User: The target is a tetratricopeptide repeat protein from Halorhodospira sp. 9622, and the binder is an antibody Fv.

Target sequence: ADRHPRSAKVAHALGSIAEKRERWPEAAEHLQQALDRGSSSAQVHTQLAQVQRRLENLEAVEQHLAQALAERGDFAPARILQARIRRDAGRVDEAVELLDGVIERDPENVSA

Starting design: VH: QVQLLQSGAELVRPGSSVKISCKASGYTSTRFFMHWVKQRPGQGLEWIGQIYLRTGSTHYNGNFRDKATLTADKSSSTAYMHLSSLTSEDSAVYFCARSELGIPRLEYWGQGTLVTVSA VL: DIQMTQSPASLSVSVGETVTITCRASENIRIYLIWYQQKQGKSPQLLVYATFLLQDGVPSRFSGSGSGTQYSLKINSLQSEDFGSYYCQHSHTYPWTFGAGTKLEIK

Here is the predicted structure of the unmutated complex.
């Protein structure tokens, strides 16, 4: 297999930097490289979903959120992003229930 | 291990009603939906509706809005479906099934409850 | 309501063959496509959700694919325990709807 752990960590770091600088296409490219090189995790998938949302690639957002939650079903950042998406679509009750679930599992989660 | 246990088979007359139960066990949260699905003999699957156990909030398939009423008792993790004004078209196996809010899918199913409407 | 058109309605195949079942949605369902297997006289069981993800315990010979309105379930190297009925379902919007099913039989 073409797995490169050090290269995956570098790609992830570059993707995170590009994301913070709001260079969305660059961030997506680097985060995808991190996945391709073996850095498949709930965190990387959630970051890519956030970036794809800025790029308005709705199917990619849903795909990466599903992958993140398959990795860790209770991953708070993914659940918070789900809630934000539901709120933006006018599904406020669903957004509240998702966030209440996050807070129930981790009462100290200030982002929720 | 999550298990869904449904109440037993029902033999009823046309025009009457029936209430089917579905008890979830092996679960520590009420943050899930209980769904109900109809299957007539030799036929496919038809979604009836869902109830969120924590709040009692429901959504129904429009074809069943005047037929089915969903309720829940969150203290016992039990969902109920009441079927009214029964006809022969209501003779079927009725399944309960569970999903969670985030990535929706019916991941656990009850064993089914046979309802037979006979004159 | 979103209509799910599933094909074929039935299929007669031998153990060891590769099978593809398709499901077309009348509207874009954004990968919220689910596959179930049902053995005669039993409850349905979840196989694949979110188009691609295998439920825990499902053999890797099962795989899902698709996007938009076109979706498929593939079964590689069919085993005797794979015979039964298969249903697709969307979970994108209410009401949830199922395809009519595909009956997979031994040739």
């Amino acid at each position: 297999a073409d797995r490169h752990p050090r290269s995956a960590k570098v790609a992830h770091a570059l993707g995170s930097i590009a994301e913070k600088r709001e260079r969305w296409p660059e961030a997506a490219e680097h985060l995808q490289q991190a996945l391709d090189r073996g850095s498949s995790s709930a965190q990387v998938h959630t970051q890519l979903a956030q970036v794809q949302r800025r790029l308005e690639n709705l199917e990619a957002v849903e795909q990466h959120l599903a992958q993140a939650l398959a990795e860790r079903g209770d991953f708070a950042p993914a659940r918070i992003l789900q809630a934000r998406i539901r709120r933006d679509a006018g599904r406020v009750d669903e957004a509240v229930e998702l966030l209440d679930g996050v807070i129930e599992r981790d009462p100290e989660n200030v982002s929720a | 291990q999550v298990q869904l246990l449904q109440s037993g088979a029902e033999l009823v007359r046309p025009g009457s009603s029936v209430k089917i139960s579905c008890k979830a066990s092996g679960y520590t949260s009420t943050r899930f939906f209980m769904h109900w699905v109809k299957q007539r003999p030799g036929q496919g699957l038809e979604w009836i509706g869902q109830i969120y156990l924590r709040t009692g909030s429901t959504h129904y398939n429009g074809n069943f809005r005047d037929k089915a009423t969903l309720t829940a008792d969150k203290s016992s993790s039990t969902a109920y479906m009441h079927l009214s004004s029964l006809t022969s078209e209501d003779s079927a196996v009725y399944f309960c099934a569970r999903s969670e809010l985030g990535i929706p899918r019916l991941e656990y199913w009850g064993q089914g409850t046979l309802v037979t409407v006979s004159a | 309501d979103i209509q799910m058109t599933q094909s074929p309605a039935s299929l007669s195949v031998s153990v060891g063959e590769t099978v593809t079942i398709t499901c077309r949605a009348s509207e874009n369902i954004r990968i919220y496509l689910i596959w179930y297997q049902q053995k005669q006289g039993k409850s349905p069981q979840l196989l694949v959700y979110a188009t691609f993800l295998l439920q825990d315990g499902v053999p890797s010979r099962f795989s899902g694919s698709g996007s938009g309105t076109q979706y498929s379930l593939k079964i590689n190297s069919l085993q005797s325990e794979d015979f039964g009925s298969y249903y697709c379902q969307h979970s994108h919007t209410y009401p949830w709807t199922f395809g009519a099913g595909t009956k997979l039989e031994i040739k």

How does this design sit on the target?

Model: Every structure and binding effect described here is a computational prediction, not a measurement. Numbering is sequential along each chain; H: and L: mark the antibody's heavy and light chains, and unprefixed residues belong to the target.

The antibody spans two acidic helical patches. On one, H:Arg31 forms salt bridges with Glu97 and Glu104, while Glu97 also pairs with H:Arg54 and hydrogen-bonds to H:Tyr52. On the other, L:Tyr32 hydrogen-bonds to Glu62, and L:Ile31 rests against Glu62 and Gln63. CDR-H3 adds a salt bridge from H:Glu100 to Arg79 and nonpolar contact from H:Ile103 to Ala66 and Leu69.

User: What does the first step, H:R31H/L:F52K, do?

Model: Predicted affinity is far lower. The changes remove the arginine linking Glu97 and Glu104, along with a CDR-L2 ring lying against Gln63. The variant has no reliable placement, so its new contacts are unknown.

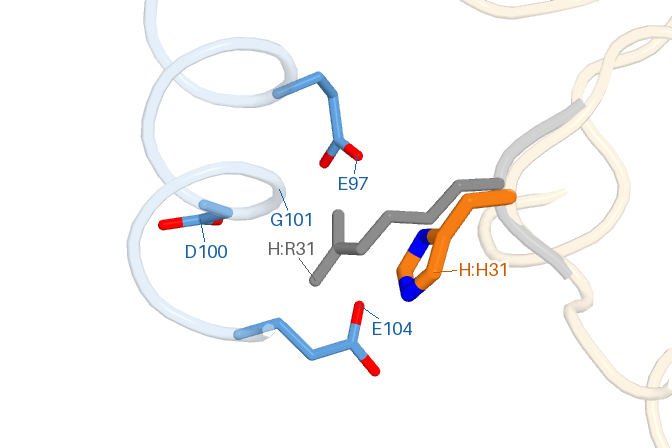
H:R31H is overlaid on the earlier pose near target Glu97 and Glu104, with the old side chain gray, the new one orange and target residues blue. Here and below, any dashes link polar atoms that lie close in one sampled model; the discussion ignores those that don't recur across predictions.

User: What about H:R54N/H:L101I?

Model: This pair is predicted to be very damaging. Asparagine cannot reproduce the CDR-H2 salt bridge to Glu97, and isoleucine branches closer to the backbone than the leucine that fits against Glu94, Glu97 and Leu98. Either could matter, but no dependable complex emerges to show which.

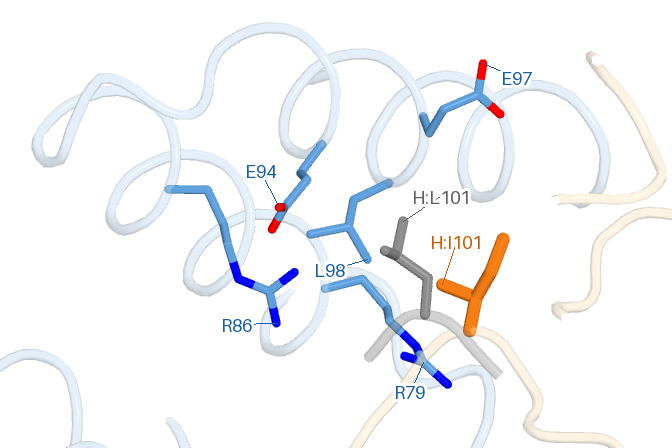
H:L101I is overlaid on the earlier pose near target Glu94, Glu97 and Leu98.

User: And H:R31H alone?

Model: It comes out far behind in the prediction, again without a settled pose. Histidine is shorter than arginine and mostly neutral, so losing the CDR-H1 salt bridges is a plausible cause. This change could account for the first step's result, leaving the effect of L:F52K unknown.

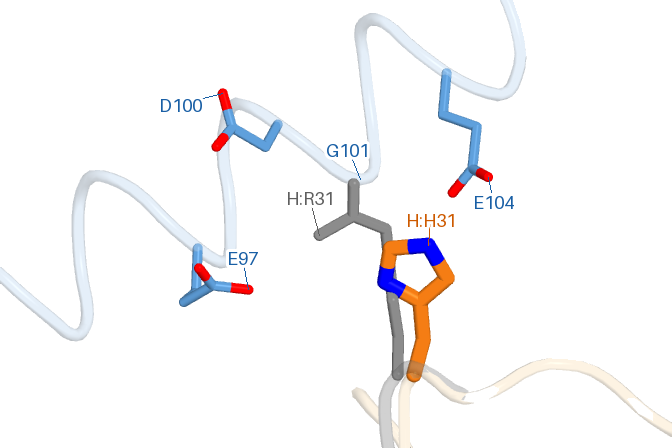
H:R31H is overlaid on the earlier pose beside target Glu97, Asp100, Gly101 and Glu104.

User: How does H:R31H/L:R30L/L:Y32F fare?

Model: Predicted affinity increases, and all three changes enter the working design. H:His31 hydrogen-bonds to Asp100 and Glu104 in place of the old salt bridges. In CDR-L1, L:Leu30 offers Leu58 a nonpolar partner, and L:Phe32 stays against Glu62 without tyrosine's hydrogen bond.

Elsewhere, H:Tyr52 and H:Arg54 move their polar bonds from Glu97 to Asp100, H:Phe33 meets Glu97, and H:Glu100 loses its bridge to Arg79. The light-chain pair apparently permits an arrangement that accommodates histidine, though the contacts do not reveal how.

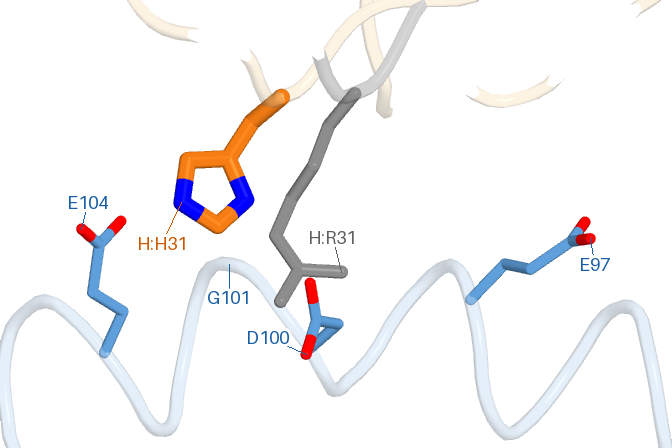
H:R31H is shown with target Glu97, Asp100, Gly101 and Glu104.

User: What happens with H:S57N/H:I103V/L:L30G?

Model: That set is expected to reduce affinity. H:Asn57 only grazes Glu97, as serine does. The smaller H:Val103 keeps Ala66 and Leu69 but loses Ala70, L:Gly30 gives up Leu58, and the backbone hydrogen bond from L:Gly68 to Glu59 disappears. Thinner nonpolar packing may be the cost.

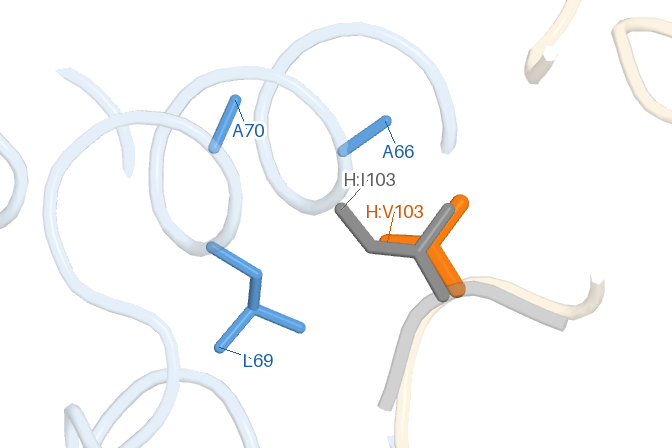
H:I103V is shown with target Ala66, Leu69 and Ala70.

User: And H:H31N/L:H92L/L:T93D?

Model: Predicted affinity decreases sharply, and the variant cannot be placed with confidence. In the working design, H:His31 bonds to Asp100 and Glu104, while in CDR-L3, L:His92 has a backbone hydrogen bond with Arg91 and L:Thr93 brushes it. The loss cannot be assigned to any one change.

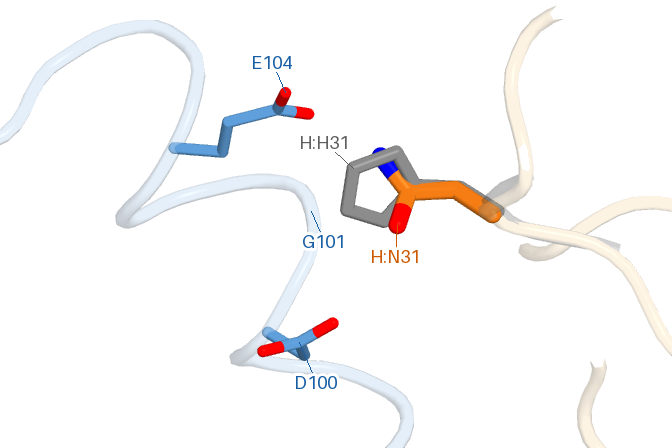
H:H31N is overlaid on the earlier pose near target Asp100, Gly101 and Glu104.

User: What does H:R54F/L:L30A/L:F32I do?

Model: It is predicted to be severely damaging. Phenylalanine cannot keep the salt bridge to Asp100, alanine offers Leu58 less surface, and isoleucine replaces the flat ring against Glu62. With no trustworthy pose, these remain possible explanations.

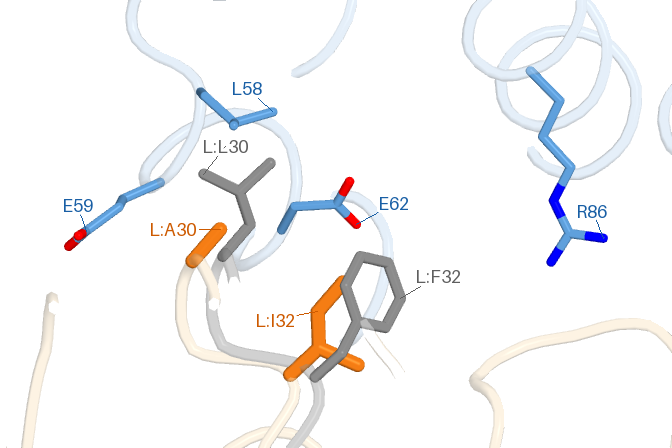
L:L30A/L:F32I is shown with target Leu58, Glu59, Glu62 and Arg86.

User: How about H:R54N/L:F32K?

Model: Predicted affinity is much lower, with no clear binding arrangement. The Asp100 salt bridge and the ring against Glu62 are removed together. Lysine might seem suited to a nearby glutamate, but any such attraction appears insufficient here.

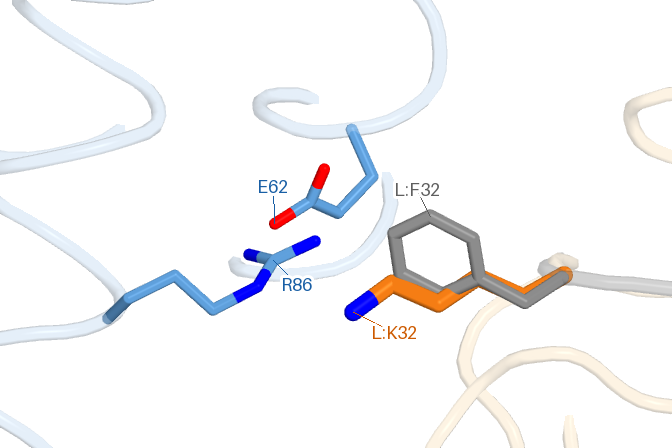
L:F32K is overlaid on the earlier pose near target Glu62 and Arg86.

User: What comes of H:L101Y/L:A50Y/L:T93W?

Model: This step comes out behind in the prediction. H:Tyr101 keeps a backbone hydrogen bond with Arg79 and adds packing against Glu97 and Leu98. L:Tyr50 and L:Trp93 turn glancing contacts with Ala66 and Arg91 into fuller ones, and the tryptophan also reaches Arg86. H:Glu100 regains its bridge to Arg79, while L:Gly68 loses its bond to Glu59. These are mostly gains, so the contacts do not readily explain the result.

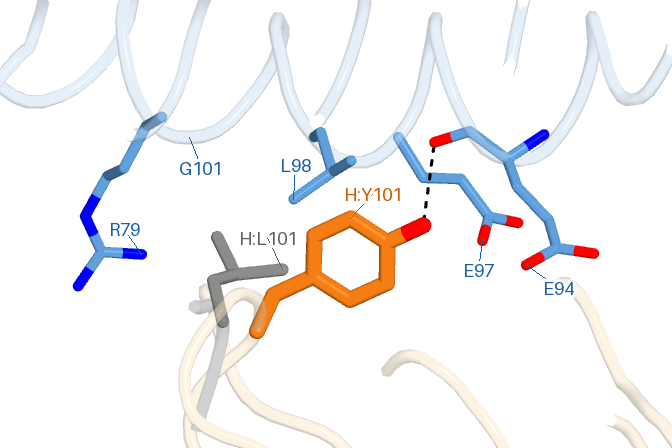
H:L101Y is shown with target Arg79, Glu97 and Leu98.

User: And H:H31N/L:T93E?

Model: Predicted affinity decreases. H:Asn31 keeps the hydrogen bond to Glu104 but loses the one to Asp100 and the histidine ring's packing. L:Glu93, like threonine, only skims Arg91 despite its complementary charge. H:Arg54 gains a salt bridge to Glu104, apparently too little to compensate.

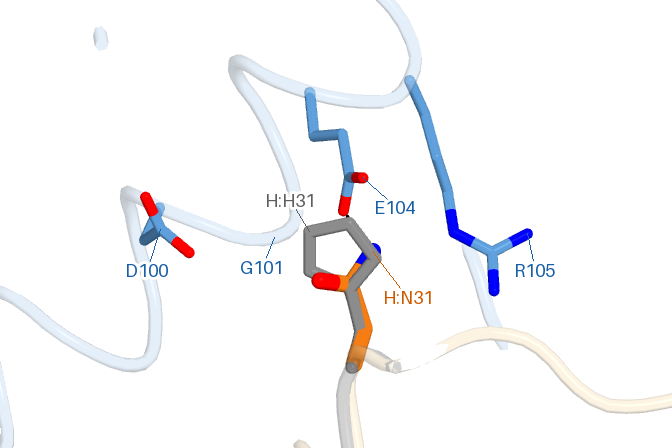
H:H31N is shown with target Asp100, Gly101, Glu104 and Arg105.

User: What does L:A50R do?

Model: It is expected to reduce affinity greatly, and no reliable pose remains. This CDR-L2 alanine lies just within reach of Ala66. The variant carrying tyrosine here retains a pose, which suggests that arginine's charge or length beside a nonpolar spot matters more than bulk alone.

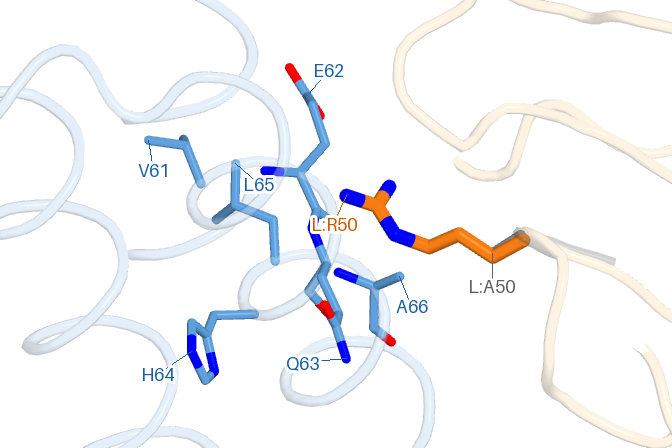
L:A50R is overlaid on the earlier pose near target Glu62, Gln63 and Ala66.

User: What about L:Y49W?

Model: This change is predicted to be advantageous and joins the working design. The framework tyrosine hardly reaches Ala70, whereas tryptophan lies against both Ala66 and Ala70. Its broader ring probably covers the shallow nonpolar surface these alanines form on the helix. Meanwhile H:Arg54 gains contact with Glu104, H:His31 lets go of Asp100, and L:Leu30 loses its packing with Leu58.

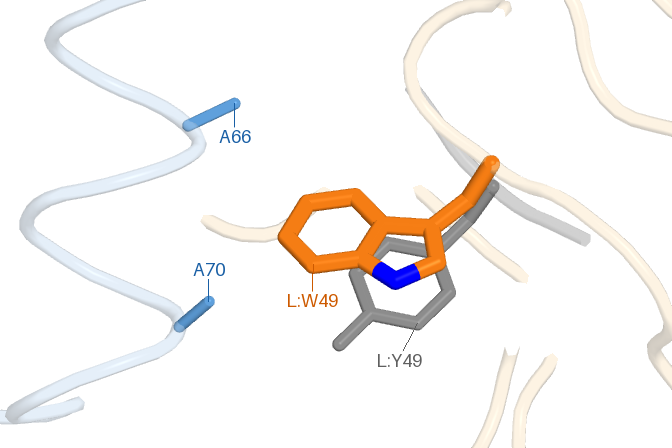
L:Y49W is shown with target Ala66 and Ala70.

User: How does L:I31Y fare?

Model: Predicted affinity is far lower. Isoleucine nestles against Glu59, Glu62 and Gln63; tyrosine keeps Glu59 and Gln63 but loses Glu62, while L:Leu30 picks up Glu59. The long ring may fit this spot poorly, although so modest a contact shift does not fully explain so large a drop.

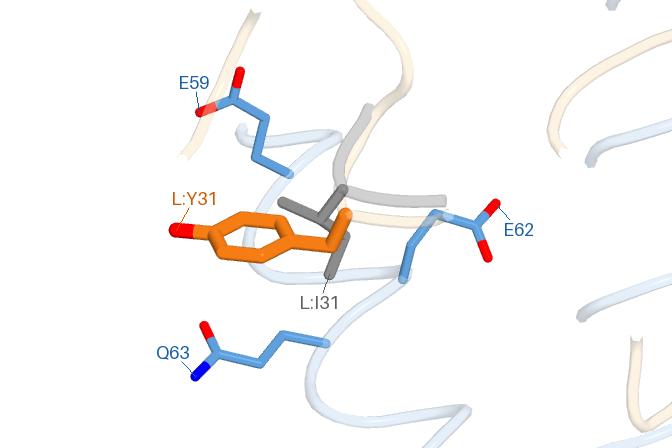
L:I31Y is shown with target Glu59, Glu62 and Gln63.

User: And H:R54K/H:T55R?

Model: The pair comes out ahead in the prediction, and both changes are carried forward. H:Lys54 still touches Asp100 but gives up arginine's salt bridge and its contact with Glu104. H:Arg55 takes over that bridge, replacing a threonine with no consistent target contact. H:His31 and H:Tyr52 also gain packing against Asp100, and L:Leu53 reaches Gln67. Extra positive charge plausibly suits this acidic helix, though neither change can be credited separately.

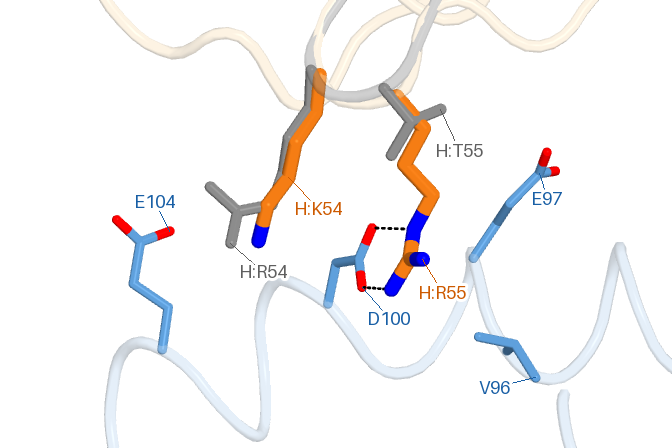
H:R54K/H:T55R is shown with target Val96, Glu97, Asp100 and Glu104.

User: What happens with L:L30R/L:I31V/L:F32S?

Model: Together they are predicted to be damaging. L:Arg30 meets Leu58 and Glu59 more fully than leucine now does, but L:Val31 loses Glu62, and L:Ser32 makes no lasting contact where the ring covered that same glutamate. H:Ile103 also loses Leu69. Uncovering Glu62 is a likely contributor.

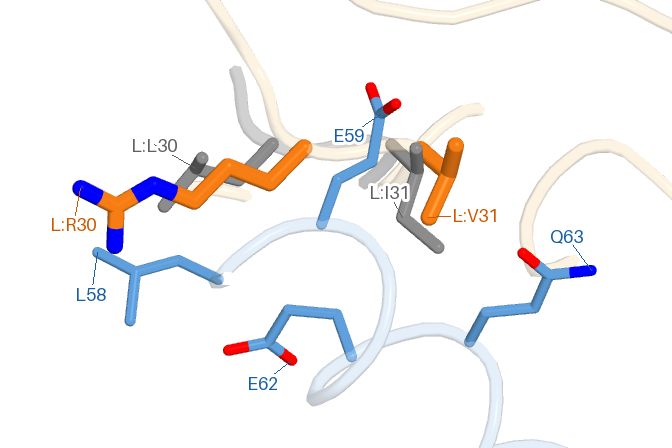
L:L30R/L:I31V is shown with target Leu58, Glu59, Glu62 and Gln63.

User: What about H:F33K/L:F32G?

Model: Predicted affinity is lower. In CDR-H1, H:Lys33 trades ring packing against Glu97 for a salt bridge, while L:Gly32 has no side chain to offer Glu62. H:Leu101 loses Leu98, and the backbone hydrogen bonds joining L:Gly68 to Glu59 and L:His92 to Arg91 disappear. These losses seem to outweigh the new charge pair.

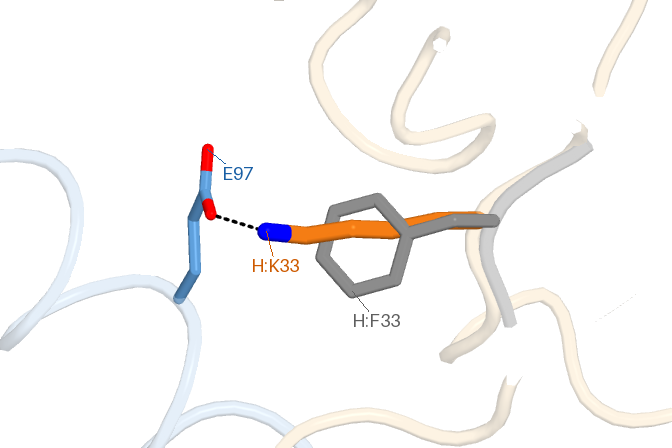
H:F33K is shown with target Glu97.

User: Which design is best overall?

Model: It is the working design carrying H:R31H/H:R54K/H:T55R/L:R30L/L:Y32F/L:Y49W. Its predicted affinity is far higher than the starting design's, and its interface is modelled with confidence.

Final design: VH: QVQLLQSGAELVRPGSSVKISCKASGYTSTHFFMHWVKQRPGQGLEWIGQIYLKRGSTHYNGNFRDKATLTADKSSSTAYMHLSSLTSEDSAVYFCARSELGIPRLEYWGQGTLVTVSA VL: DIQMTQSPASLSVSVGETVTITCRASENILIFLIWYQQKQGKSPQLLVWATFLLQDGVPSRFSGSGSGTQYSLKINSLQSEDFGSYYCQHSHTYPWTFGAGTKLEIK

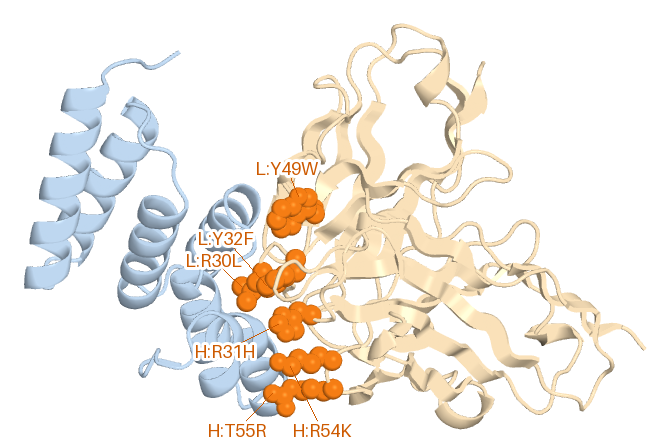
The whole final complex is shown with the target pale blue, the binder pale orange and side chains that differ from the start as orange spheres.

User: What does this target want from a binder?

Model: Along the helix bearing Glu97, Asp100 and Glu104, the predictions favor positive charge and hydrogen-bond donors backed by rings. H:Lys54, H:Arg55 and H:Tyr52 gather around Asp100, H:Phe33 covers Glu97, and H:His31 bonds to Glu104. That histidine is favored only in designs that also carry the CDR-L1 changes.

On the other patch, they favor close packing: broad L:Trp49 over Ala66 and Ala70, H:Ile103 against Leu69, and branched L:Ile31 with aromatic L:Phe32 around Glu62. The tryptophan is the only predicted gain traced to a single change.

They argue most directly against arginine in place of L:Ala50 and tyrosine in place of L:Ile31. Combined changes also caution against removing the ring of L:Phe32 or the positive charge facing Asp100. Added bulk or a new salt bridge does not ensure higher predicted affinity when existing contacts are lost along the way.